Designing a minibinder against a ferritin-like domain-containing protein

The target is a ferritin-like domain-containing protein from Jatrophihabitans sp.

Target sequence: MGDEDMDVEAVRKQLSVAVSQQLGSMVSLTVLAGSLRGAAYVGLKLRLREFAVAEVTDTERLVEMFCALGGQLQPMEVPPPPSTDSATALKEFIERDKQVMASLHAVIPHSGQEPQSEALEHLVEHVLLRKQEQLDFLLLAQD

Starting binder: MSDSDDTQKLFKLFTSVIKKAKNGKLSEKDIEEKFKEYFKKIADDNGDDDDDFVEFFVAILLRIVALYKRNS

This is the structural model for those sequences.
Amino acid sequence: MGDEDMDVEAVRKQLSVAVSQQLGSMVSLTVLAGSLRGAAYVGLKLRLREFAVAEVTDTERLVEMFCALGGQLQPMEVPPPPSTDSATALKEFIERDKQVMASLHAVIPHSGQEPQSEALEHLVEHVLLRKQEQLDFLLLAQD
Amino acid sequence: MSDSDDTQKLFKLFTSVIKKAKNGKLSEKDIEEKFKEYFKKIADDNGDDDDDFVEFFVAILLRIVALYKRNS
Repeated sequence: MGDEDMDVEAVRKQLSVAVSQQLGSMVSLTVLAGSLRGAAYVGLKLRLREFAVAEVTDTERLVEMFCALGGQLQPMEVPPPPSTDSATALKEFIERDKQVMASLHAVIPHSGQEPQSEALEHLVEHVLLRKQEQLDFLLLAQD
Repeated sequence: MSDSDDTQKLFKLFTSVIKKAKNGKLSEKDIEEKFKEYFKKIADDNGDDDDDFVEFFVAILLRIVALYKRNS
């Protein structure tokens, strides 16, 4: 096994962290989609609902890849209770989801050049792109 | 003010249900009933009647539960 192959132990370790955070972020997003109130948030609630569905699909793919690599699904990271103010709760979600993106990105340096590593990188990059698109939308919606 | 309390209650309910369902302690129908009761209570307090969102929310929860059952 040369440097061209995946560092499976490192990937498993880092992906375990990222998956746990992704599950927590997905729950937080779903909660926000169900709890935001007020005229300013009517359209946003509908978009958060769509985002939550997409995140569930991405989470399923991440978990399946993680388990295929010999990972064991751990309990999700329980997010802290959201702030009482809806605008603040949304900003807190955005910052937490950026942390999930950083954890996902940290998986990539441990991949190799073989086909399984290409599949892992592609999946991670797909999830990162989706999250970036969602965060861009949320930041604009707050303006 | 009351929407901040509702958000915290929803979060705690959601995480509690996932934990119990992961361990096989709640059926799919039990999960659906708990969330419908919760959202009905919130809707009554706020004058909101969004059964479609409740069903959507429960569907998301059930996918998470299935994910844990399939991969545990």

None of these binders has been made or tested, and all structures and effects on binding are computed predictions.

Trial 1 applies p.Ser4Asp + p.Arg63His + p.Asn71Met to the starting binder. Ser4 has no lasting target contact. In helix 3, Arg63 lies against target Val56, hydrogen-bonds to Thr57 and forms a salt bridge with Glu60, while Asn71 meets target Val63 and Cys67. The variant underperforms badly in silico and cannot be placed reliably on the target. Histidine is shorter than arginine and mostly neutral, so a lost salt bridge is one possible cause.

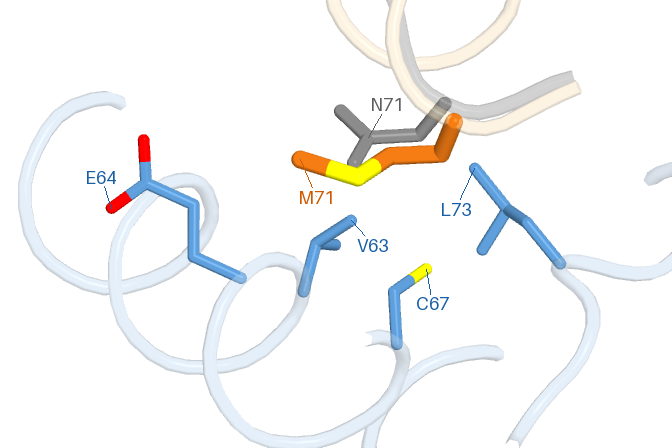
Binder p.Asn71Met near target Val63, Glu64, Cys67 and Leu73, with the old side chain gray, the new one orange and target residues blue. Dashes in these pictures mark polar contacts in a single prediction; the description keeps to bonds found in a majority of the models.

Trial 2 is p.Ile60Ser + p.Arg70His, both in helix 3. Ile60 rests on target Thr30, Val53 and Val56, and Arg70 just brushes target Glu64. The pair is predicted to be harmful. Ser60 only grazes target Thr30 and Val56, and His70 makes no regular contact. A small polar side chain probably leaves this greasy patch underfilled.

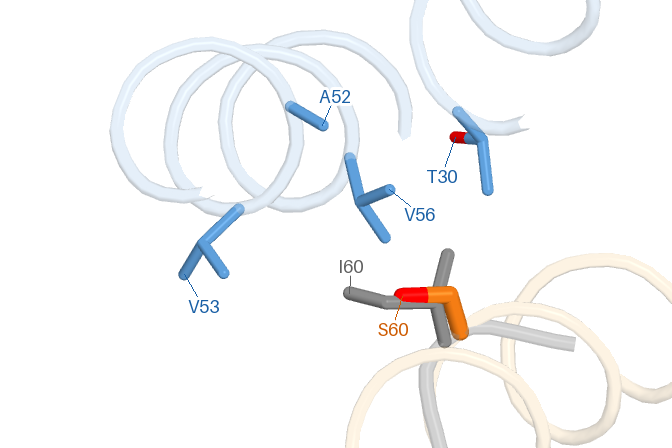
Binder p.Ile60Ser with target Thr30, Ala52, Val53 and Val56.

Trial 3 combines p.Ile18Met + p.Phe57Met + p.Arg63Tyr. Ile18, in helix 1, has no consistent partner, Phe57 leans on target Thr30, and Arg63 pairs with target Glu60. The prediction is strongly harmful, with no dependable binding geometry. Tyrosine cannot supply arginine's positive charge, which may matter, though either methionine could contribute.

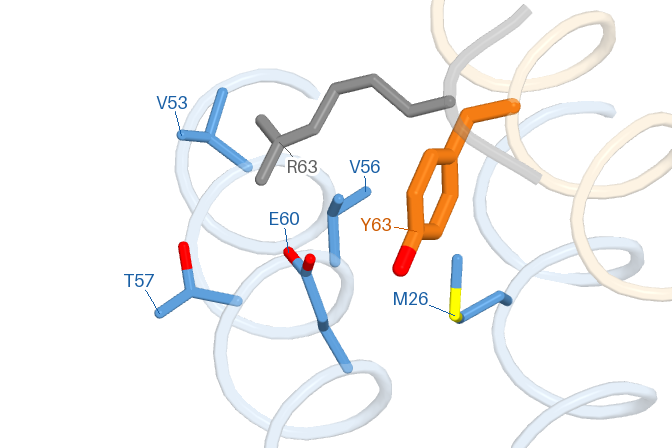
Binder p.Arg63Tyr with target Val56, Thr57 and Glu60.

Trial 4 is p.Phe39Leu + p.Phe56Met. Phe39, in helix 2, stays off the target, and Phe56 sits against target Arg49 and Val53. The pair is predicted to be harmless but no improvement, so the starting design remains the current lead. Leu39 stays clear, and Met56 keeps only target Arg49. Binder Asp50 gains a salt bridge to that arginine and Thr15 reaches target Val78, perhaps offsetting the loss.

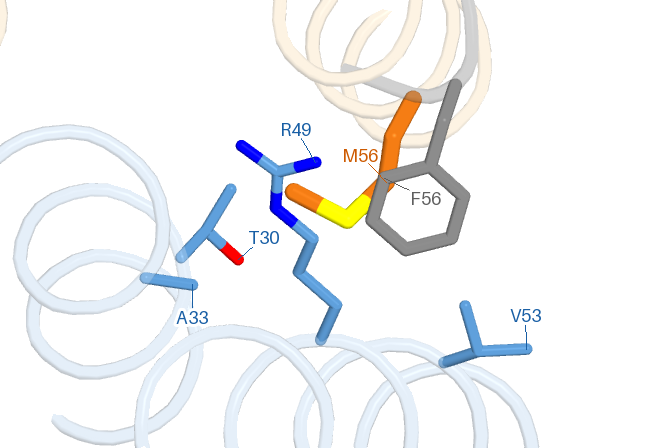
Binder p.Phe56Met with target Thr30, Ala33, Arg49 and Val53.

Trial 5 tests p.Gln8Glu + p.Phe11Arg + p.Tyr68Ser. In helix 1, Gln8 skims target Pro81, and Phe11 contacts target Val27, Val78 and Pro79. In helix 3, Tyr68 lies on target Leu23 and Leu73 and hydrogen-bonds to the backbone of Gln74 and Met76. In silico this falls far below the current lead, and its placement is uncertain. Removing rings from both nonpolar patches is a plausible cause, and serine is too short to reproduce the tyrosine's bonds.

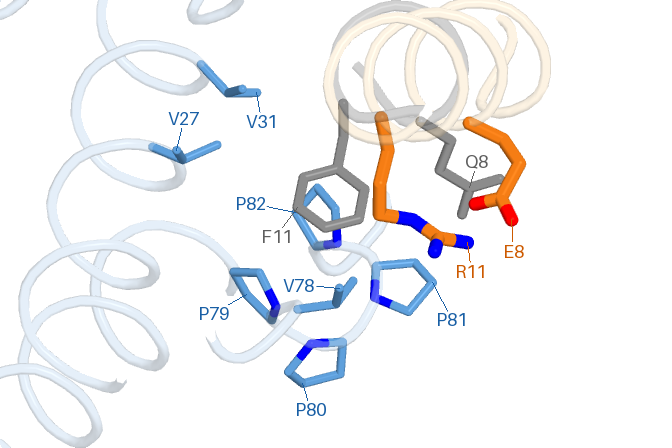
Binder p.Phe11Arg + p.Gln8Glu, laid onto the earlier design's pose, with target Val27, Val78, Pro79 and Pro81.

Trial 6 brings p.Phe11Leu + p.Phe57Lys + p.Leu67Phe. Phe11 touches target Val27 and the proline-rich loop, Phe57 touches target Thr30, and Leu67 fits against target Glu60 and Val63. The set is predicted to be very harmful, and no trustworthy complex emerges. A partly buried lysine or crowding at position 67 could be responsible, as could the lost ring at position 11.

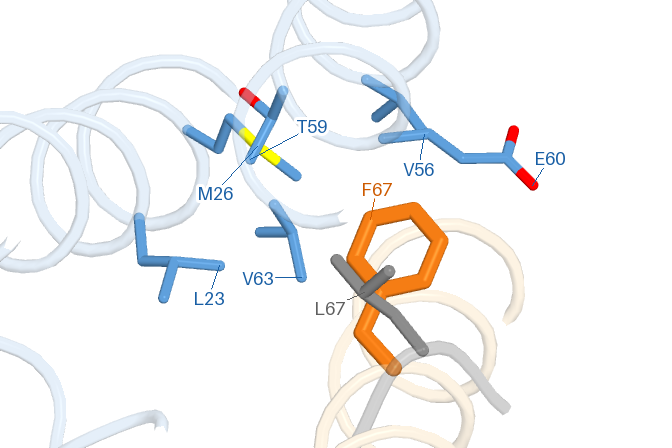
Binder p.Leu67Phe with target Met26, Thr59, Glu60 and Val63.

Trial 7 is p.Phe39Ile + p.Phe56Tyr + p.Phe57Leu + p.Arg63Ser. Phe39 is off the interface, Phe56 covers target Arg49 and Val53, Phe57 meets target Thr30, and Arg63 bonds to target Thr57 and Glu60. This variant underperforms in silico. Ile39 makes no contact, Tyr56 keeps the old partners, and Leu57 touches target Thr30 and Ala33. Ser63 merely grazes target Val56, and binder Leu67 loses target Val63. The missing polar bonds at position 63 look like the main cost.

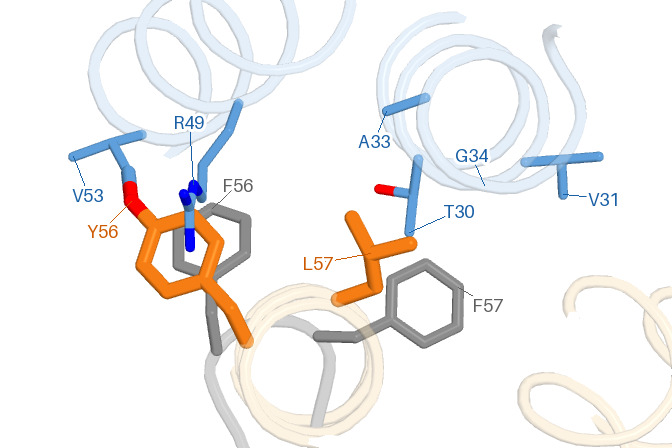
Binder p.Phe57Leu + p.Phe56Tyr with target Thr30, Ala33, Arg49 and Val53.

Trial 8 pairs p.Ser4Lys + p.Phe57Leu. Ser4 lies free in the N-terminal loop, and Phe57 rests on target Thr30. In silico the variant is level with the current lead and is not kept. Lys4 reaches target Thr84, Leu57 makes only light contact with target Thr30, and binder Asp3 gains a salt bridge to target Arg37. The ring at position 57 seems dispensable, and the added contacts bring no net benefit.

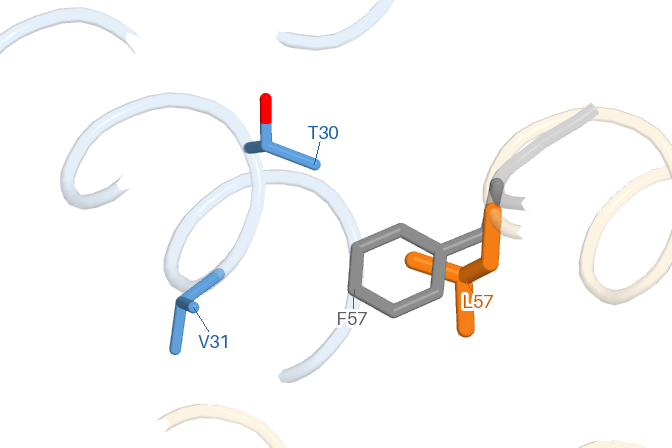
Binder p.Phe57Leu with target Thr30 and Val31.

Trial 9 is p.Lys22Glu + p.Phe57Leu. Lys22, in helix 1, has no stable partner, while Phe57 contacts target Thr30. The pair outperforms in silico and becomes the current lead. Glu22 lies against target Pro75 and hydrogen-bonds to the Met76 backbone, Leu57 just brushes target Thr30, and binder Leu10 picks up target Gly34. Since Leu57 also appears in the neutral trial 8, the glutamate is the likelier contributor: a carboxylate can accept a bond from an exposed backbone NH, which lysine cannot.

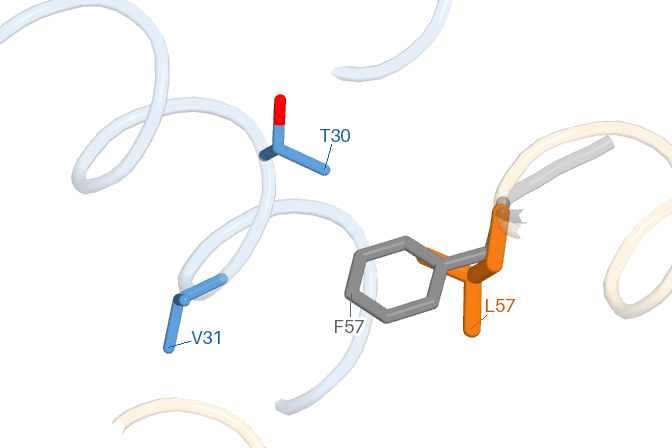
Binder p.Phe57Leu beside target Thr30 and Val31.

Trial 10 introduces p.Phe11Arg + p.Tyr68Arg. In the current lead, Phe11 touches target Val31 and the run from Pro79 to Pro82, and Tyr68 still spans target Leu23, Leu73 and the nearby loop backbone. The change is predicted to be severely harmful, leaving the binding mode unresolved. Flexible, charged side chains probably replace rings poorly on these largely nonpolar surfaces.

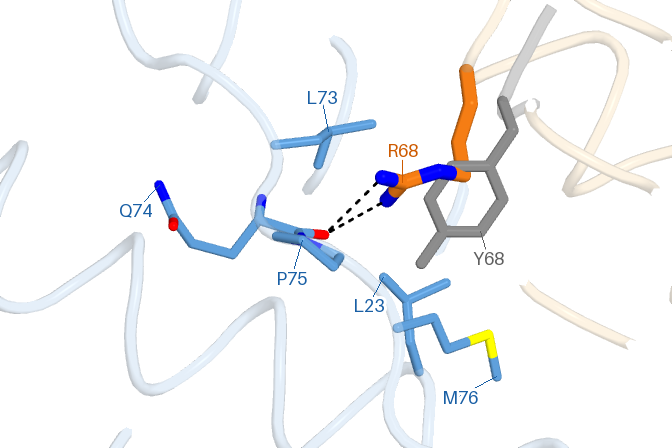
Binder p.Tyr68Arg with target Leu23, Leu73, Gln74 and Met76.

Trial 11 changes helix 3 with p.Phe53Met + p.Ile60Leu + p.Arg63Met + p.Ile64Gln. Phe53 meets target Gly34 and Arg49, and Ile60 meets target Thr30, Val53 and Val56. Arg63 holds target Thr57 and Glu60, and Ile64 touches target Met26. The variant underperforms heavily in silico, with no reliable docked position. It gives up the arginine's charge and alters the packing along the helix, so the blame cannot be narrowed down.

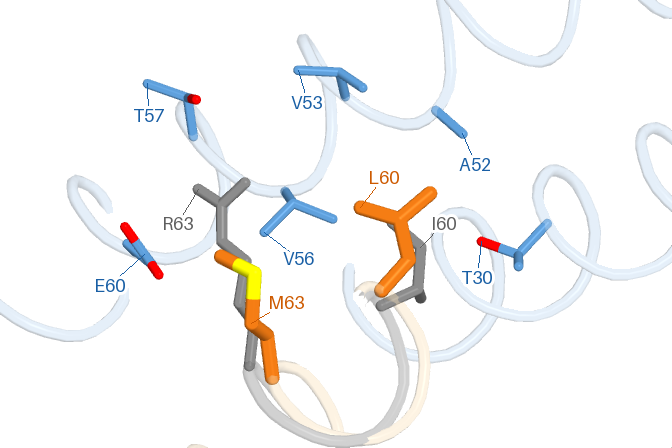
Binder p.Ile60Leu + p.Arg63Met with target Thr30, Val53, Val56, Thr57 and Glu60.

Trial 12 is p.Phe11His + p.Thr15Val + p.Asn71Tyr. Phe11 lies along target Val31 and the prolines, Thr15 touches target Met76, and Asn71 touches target Val63, Cys67 and Leu73. The combination is predicted to be helpful and takes over as the current lead. His11 sits against target Pro80 and Pro81 and hydrogen-bonds to the Pro79 backbone. Val15 meets target Val78, and Tyr71 covers target Val63, Glu64 and Cys67. Histidine keeps a flat ring while adding a polar bond, and the other two add nonpolar surface, so any of them may contribute.

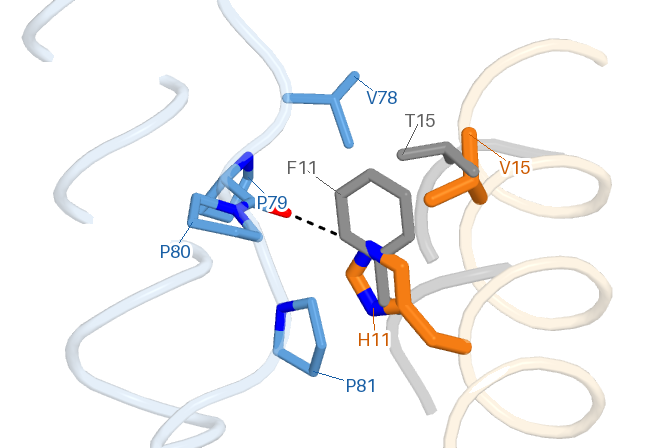
Binder p.Phe11His + p.Thr15Val with target Val78 through Pro81, the old binder laid onto the new pose.

Trial 13 tries p.Asp6Leu + p.Lys34Tyr, in helices 1 and 2. Neither old residue keeps a contact with the target. The predicted effect is neutral, and the current lead stands. Leu6 comes only lightly against target Gly34 and Arg37, and Tyr34 stays away, probably too little engagement to matter.

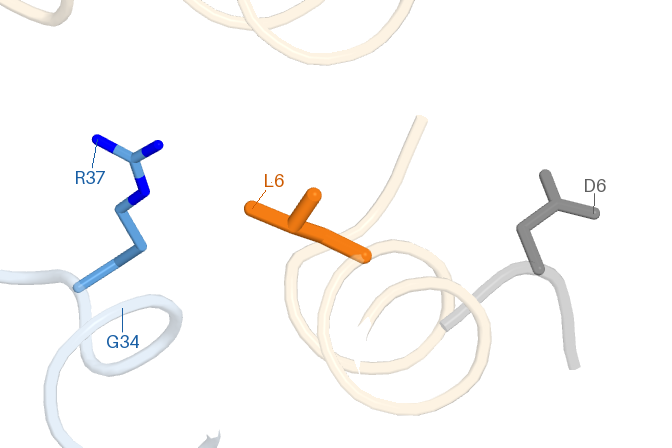
Binder p.Asp6Leu with target Gly34 and Arg37, the old binder laid onto the new pose.

Trial 14 is p.Glu22Asp + p.Leu57Phe. Glu22 engages target Pro75 and the Met76 backbone, and Leu57 now touches target Thr30 and Ala33. The result in silico is a steep decline. Asp22 loses hold of the loop, Phe57 meets target Thr30 and Gly34, and binder Phe53 and Ile60 lose target Ala33 and Ala52, respectively. Aspartate has the same charge as glutamate but is one carbon shorter, which suggests that reach matters. The restored ring may also disturb its neighbors.

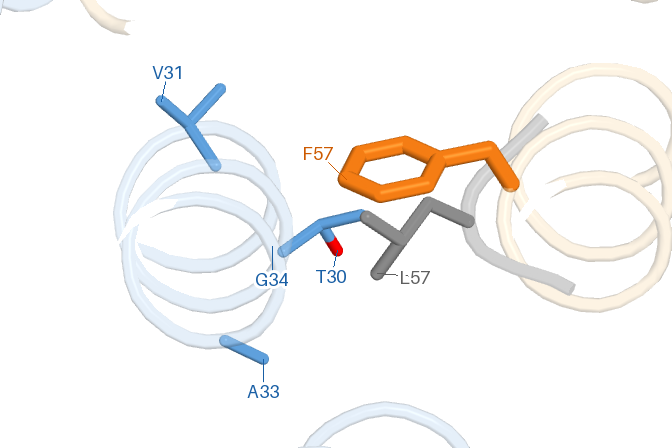
Binder p.Leu57Phe with target Thr30, Ala33 and Gly34.

Trial 15 combines p.Asp6Leu + p.Phe14Met + p.Asp48Ile + p.Phe53Trp. Asp6 has no regular partner, and Phe14 touches target Val27 and Val31. Asp48, in a loop, forms a salt bridge with target Lys45, and Phe53 contacts target Ala33, Lys45 and Arg49. This set outperforms in silico and is the new current lead. Leu6 settles against target Ser35 and Arg37, Met14 meets target Thr30 and Val31, and Ile48 leaves the interface. Trp53 lies on target Gly34 and hydrogen-bonds to its backbone. Glycine leaves room for a broad ring, and tryptophan has an NH that phenylalanine lacks, which may explain part of the gain.

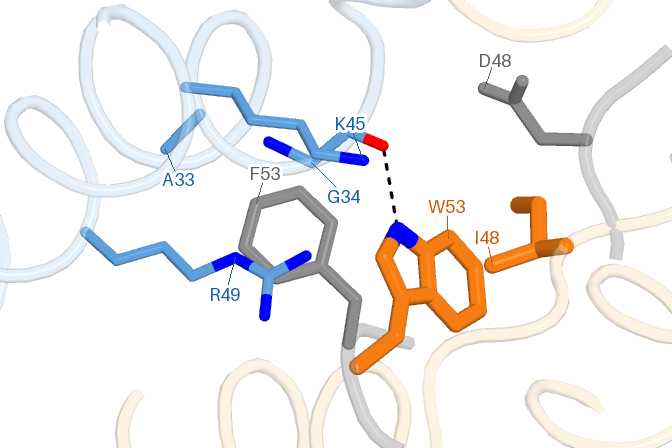
Binder p.Phe53Trp + p.Asp48Ile with target Ala33, Gly34, Lys45 and Arg49.

Trial 16 is p.Leu6Arg + p.Tyr68Lys. Leu6 rests on target Ser35 and Arg37, and Tyr68 contacts target Leu23, Leu73, Gln74 and Met76. The pair is predicted to be very harmful. Arg6 keeps those neighbors and bonds to the Ser35 backbone, but brings its positive charge close to target Arg37. Lys68 retains target Leu73 and the Gln74 bond while losing Leu23 and Met76, and binder Trp53 loses its backbone bond. Repulsion and poorer packing could both be involved.

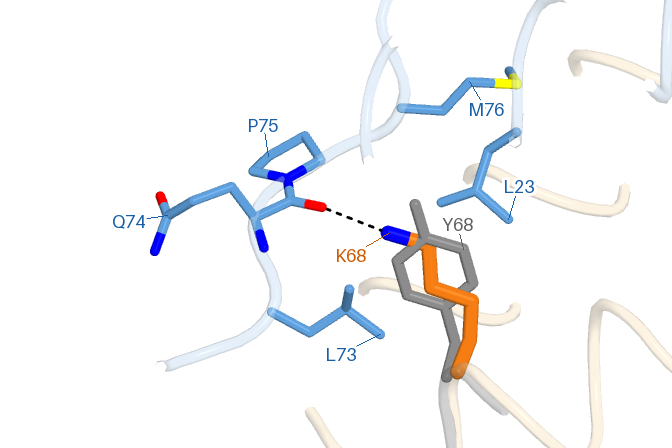
Binder p.Tyr68Lys with target Leu23, Leu73, Gln74 and Met76.

Trial 17 makes p.Asp5Asn + p.Thr7Ala. Asp5 is a loop residue without a steady partner, and Thr7, in helix 1, touches target Pro82. The mutations are predicted to be helpful, and both enter the current lead. Asn5 stays free, and Ala7 just skims target Val31, Ser35 and Pro82. Binder Leu10 gains target Ser35, but other contacts disappear, including the salt bridge from binder Asp3 to target Arg37. The contacts do not explain the gain, though alanine may help by favoring a helix.

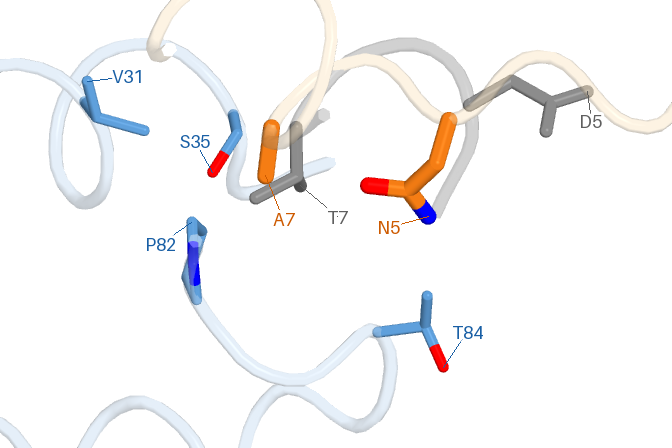
Binder p.Thr7Ala + p.Asp5Asn with target Val31, Ser35, Pro82 and Thr84.

Trial 18 is p.Val15Tyr + p.Ile18Phe + p.Asp50Gln. Val15 touches target Met76 and Val78, Ile18 touches target Met76, and Asp50, in a loop, forms a salt bridge with target Arg49. The variant underperforms by a wide margin in silico. Tyr15 keeps only target Val78, Phe18 meets target Val27 and Met76, and Gln50 merely brushes target Lys45 and Arg49. The lost charge pair may be costly, and the larger rings may fit the target loop less well.

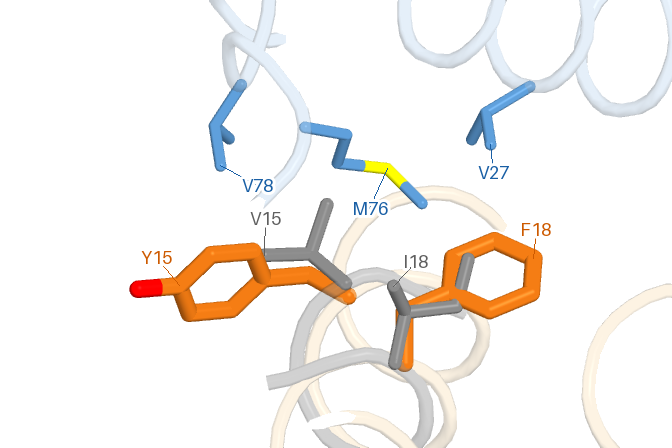
Binder p.Val15Tyr + p.Ile18Phe with target Val27, Met76 and Val78.

Trial 19 tests p.Ala7Tyr + p.Leu10Phe + p.His11Arg + p.Leu57Ser. Ala7 skims target Val31, Ser35 and Pro82, and Leu10 sits on target Val31, Gly34 and Ser35. His11 holds the target's prolines and Val31, and Leu57 grazes target Thr30. The predicted harm is large. The binder shifts, with Tyr7 lying along target Pro79 to Pro81 and bonding to the Val78 backbone. Phe10 moves to target Val27 and Val78, Arg11 touches only target Val78, and Ser57 still grazes target Thr30. Binder Leu6 and Met14 lose their partners, so the added bulk probably pushes helix 1 out of place.

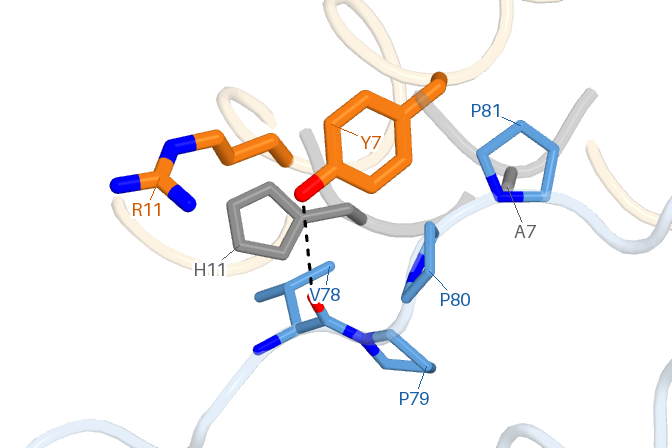
Binder p.His11Arg + p.Ala7Tyr with target Val78 through Pro81, the old binder laid onto the new pose.

The best design overall is the one from trial 17, which also carries the mutations from trials 9, 12 and 15. It far outperforms the starting binder in silico, and its interface is predicted with confidence.

Final binder: MSDSNLAQKLHKLMVSVIKKAENGKLSEKDIEEKFKEYFKKIADDNGIDDDDWVEFLVAILLRIVALYKRYS

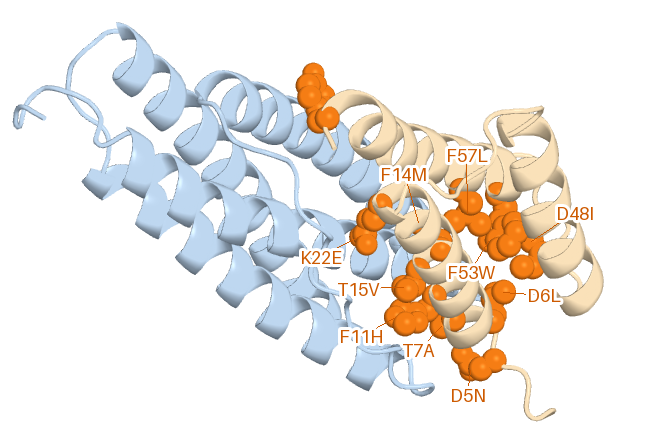
The whole final complex, with the target pale blue, the binder pale orange and side chains that differ from the start as orange spheres.

The predictions favor a binder that engages this target through helices 1 and 3, combining nonpolar packing with hydrogen bonds to exposed backbone. Because the mutations come in groups, the preference at any one position is an inference.

On binder helix 1, they favor leucines at 6 and 10 around target Ser35, a small residue at 7, and methionine at 14 over target Thr30. Position 11 suits a flat ring against the target's prolines, with histidine also able to bond to their backbone. Aliphatic side chains at 15 and 18 suit target Met76 and Val78, and position 22 appears to need glutamate's reach to the Met76 backbone.

On binder helix 3, they favor tryptophan at 53 over target Gly34 and nonpolar residues at 56 and 60 on the patch around target Thr30 and Val53, with leucines at 57 and 67. Arginine at 63 pairs with target Glu60, and aspartate at 50, in the preceding loop, pairs with target Arg49. Tyrosine at 68 supplies both packing and backbone bonds around target Leu73, and tyrosine at 71 covers target Val63 and Cys67.

Every variant that replaces binder Arg63 or Tyr68, or puts arginine at 11, underperforms in silico. The predictions also argue against a positive charge beside target Arg37, a small polar residue at binder position 60, a shorter acid at 22, and bulky rings at 7, 10, 15 and 18.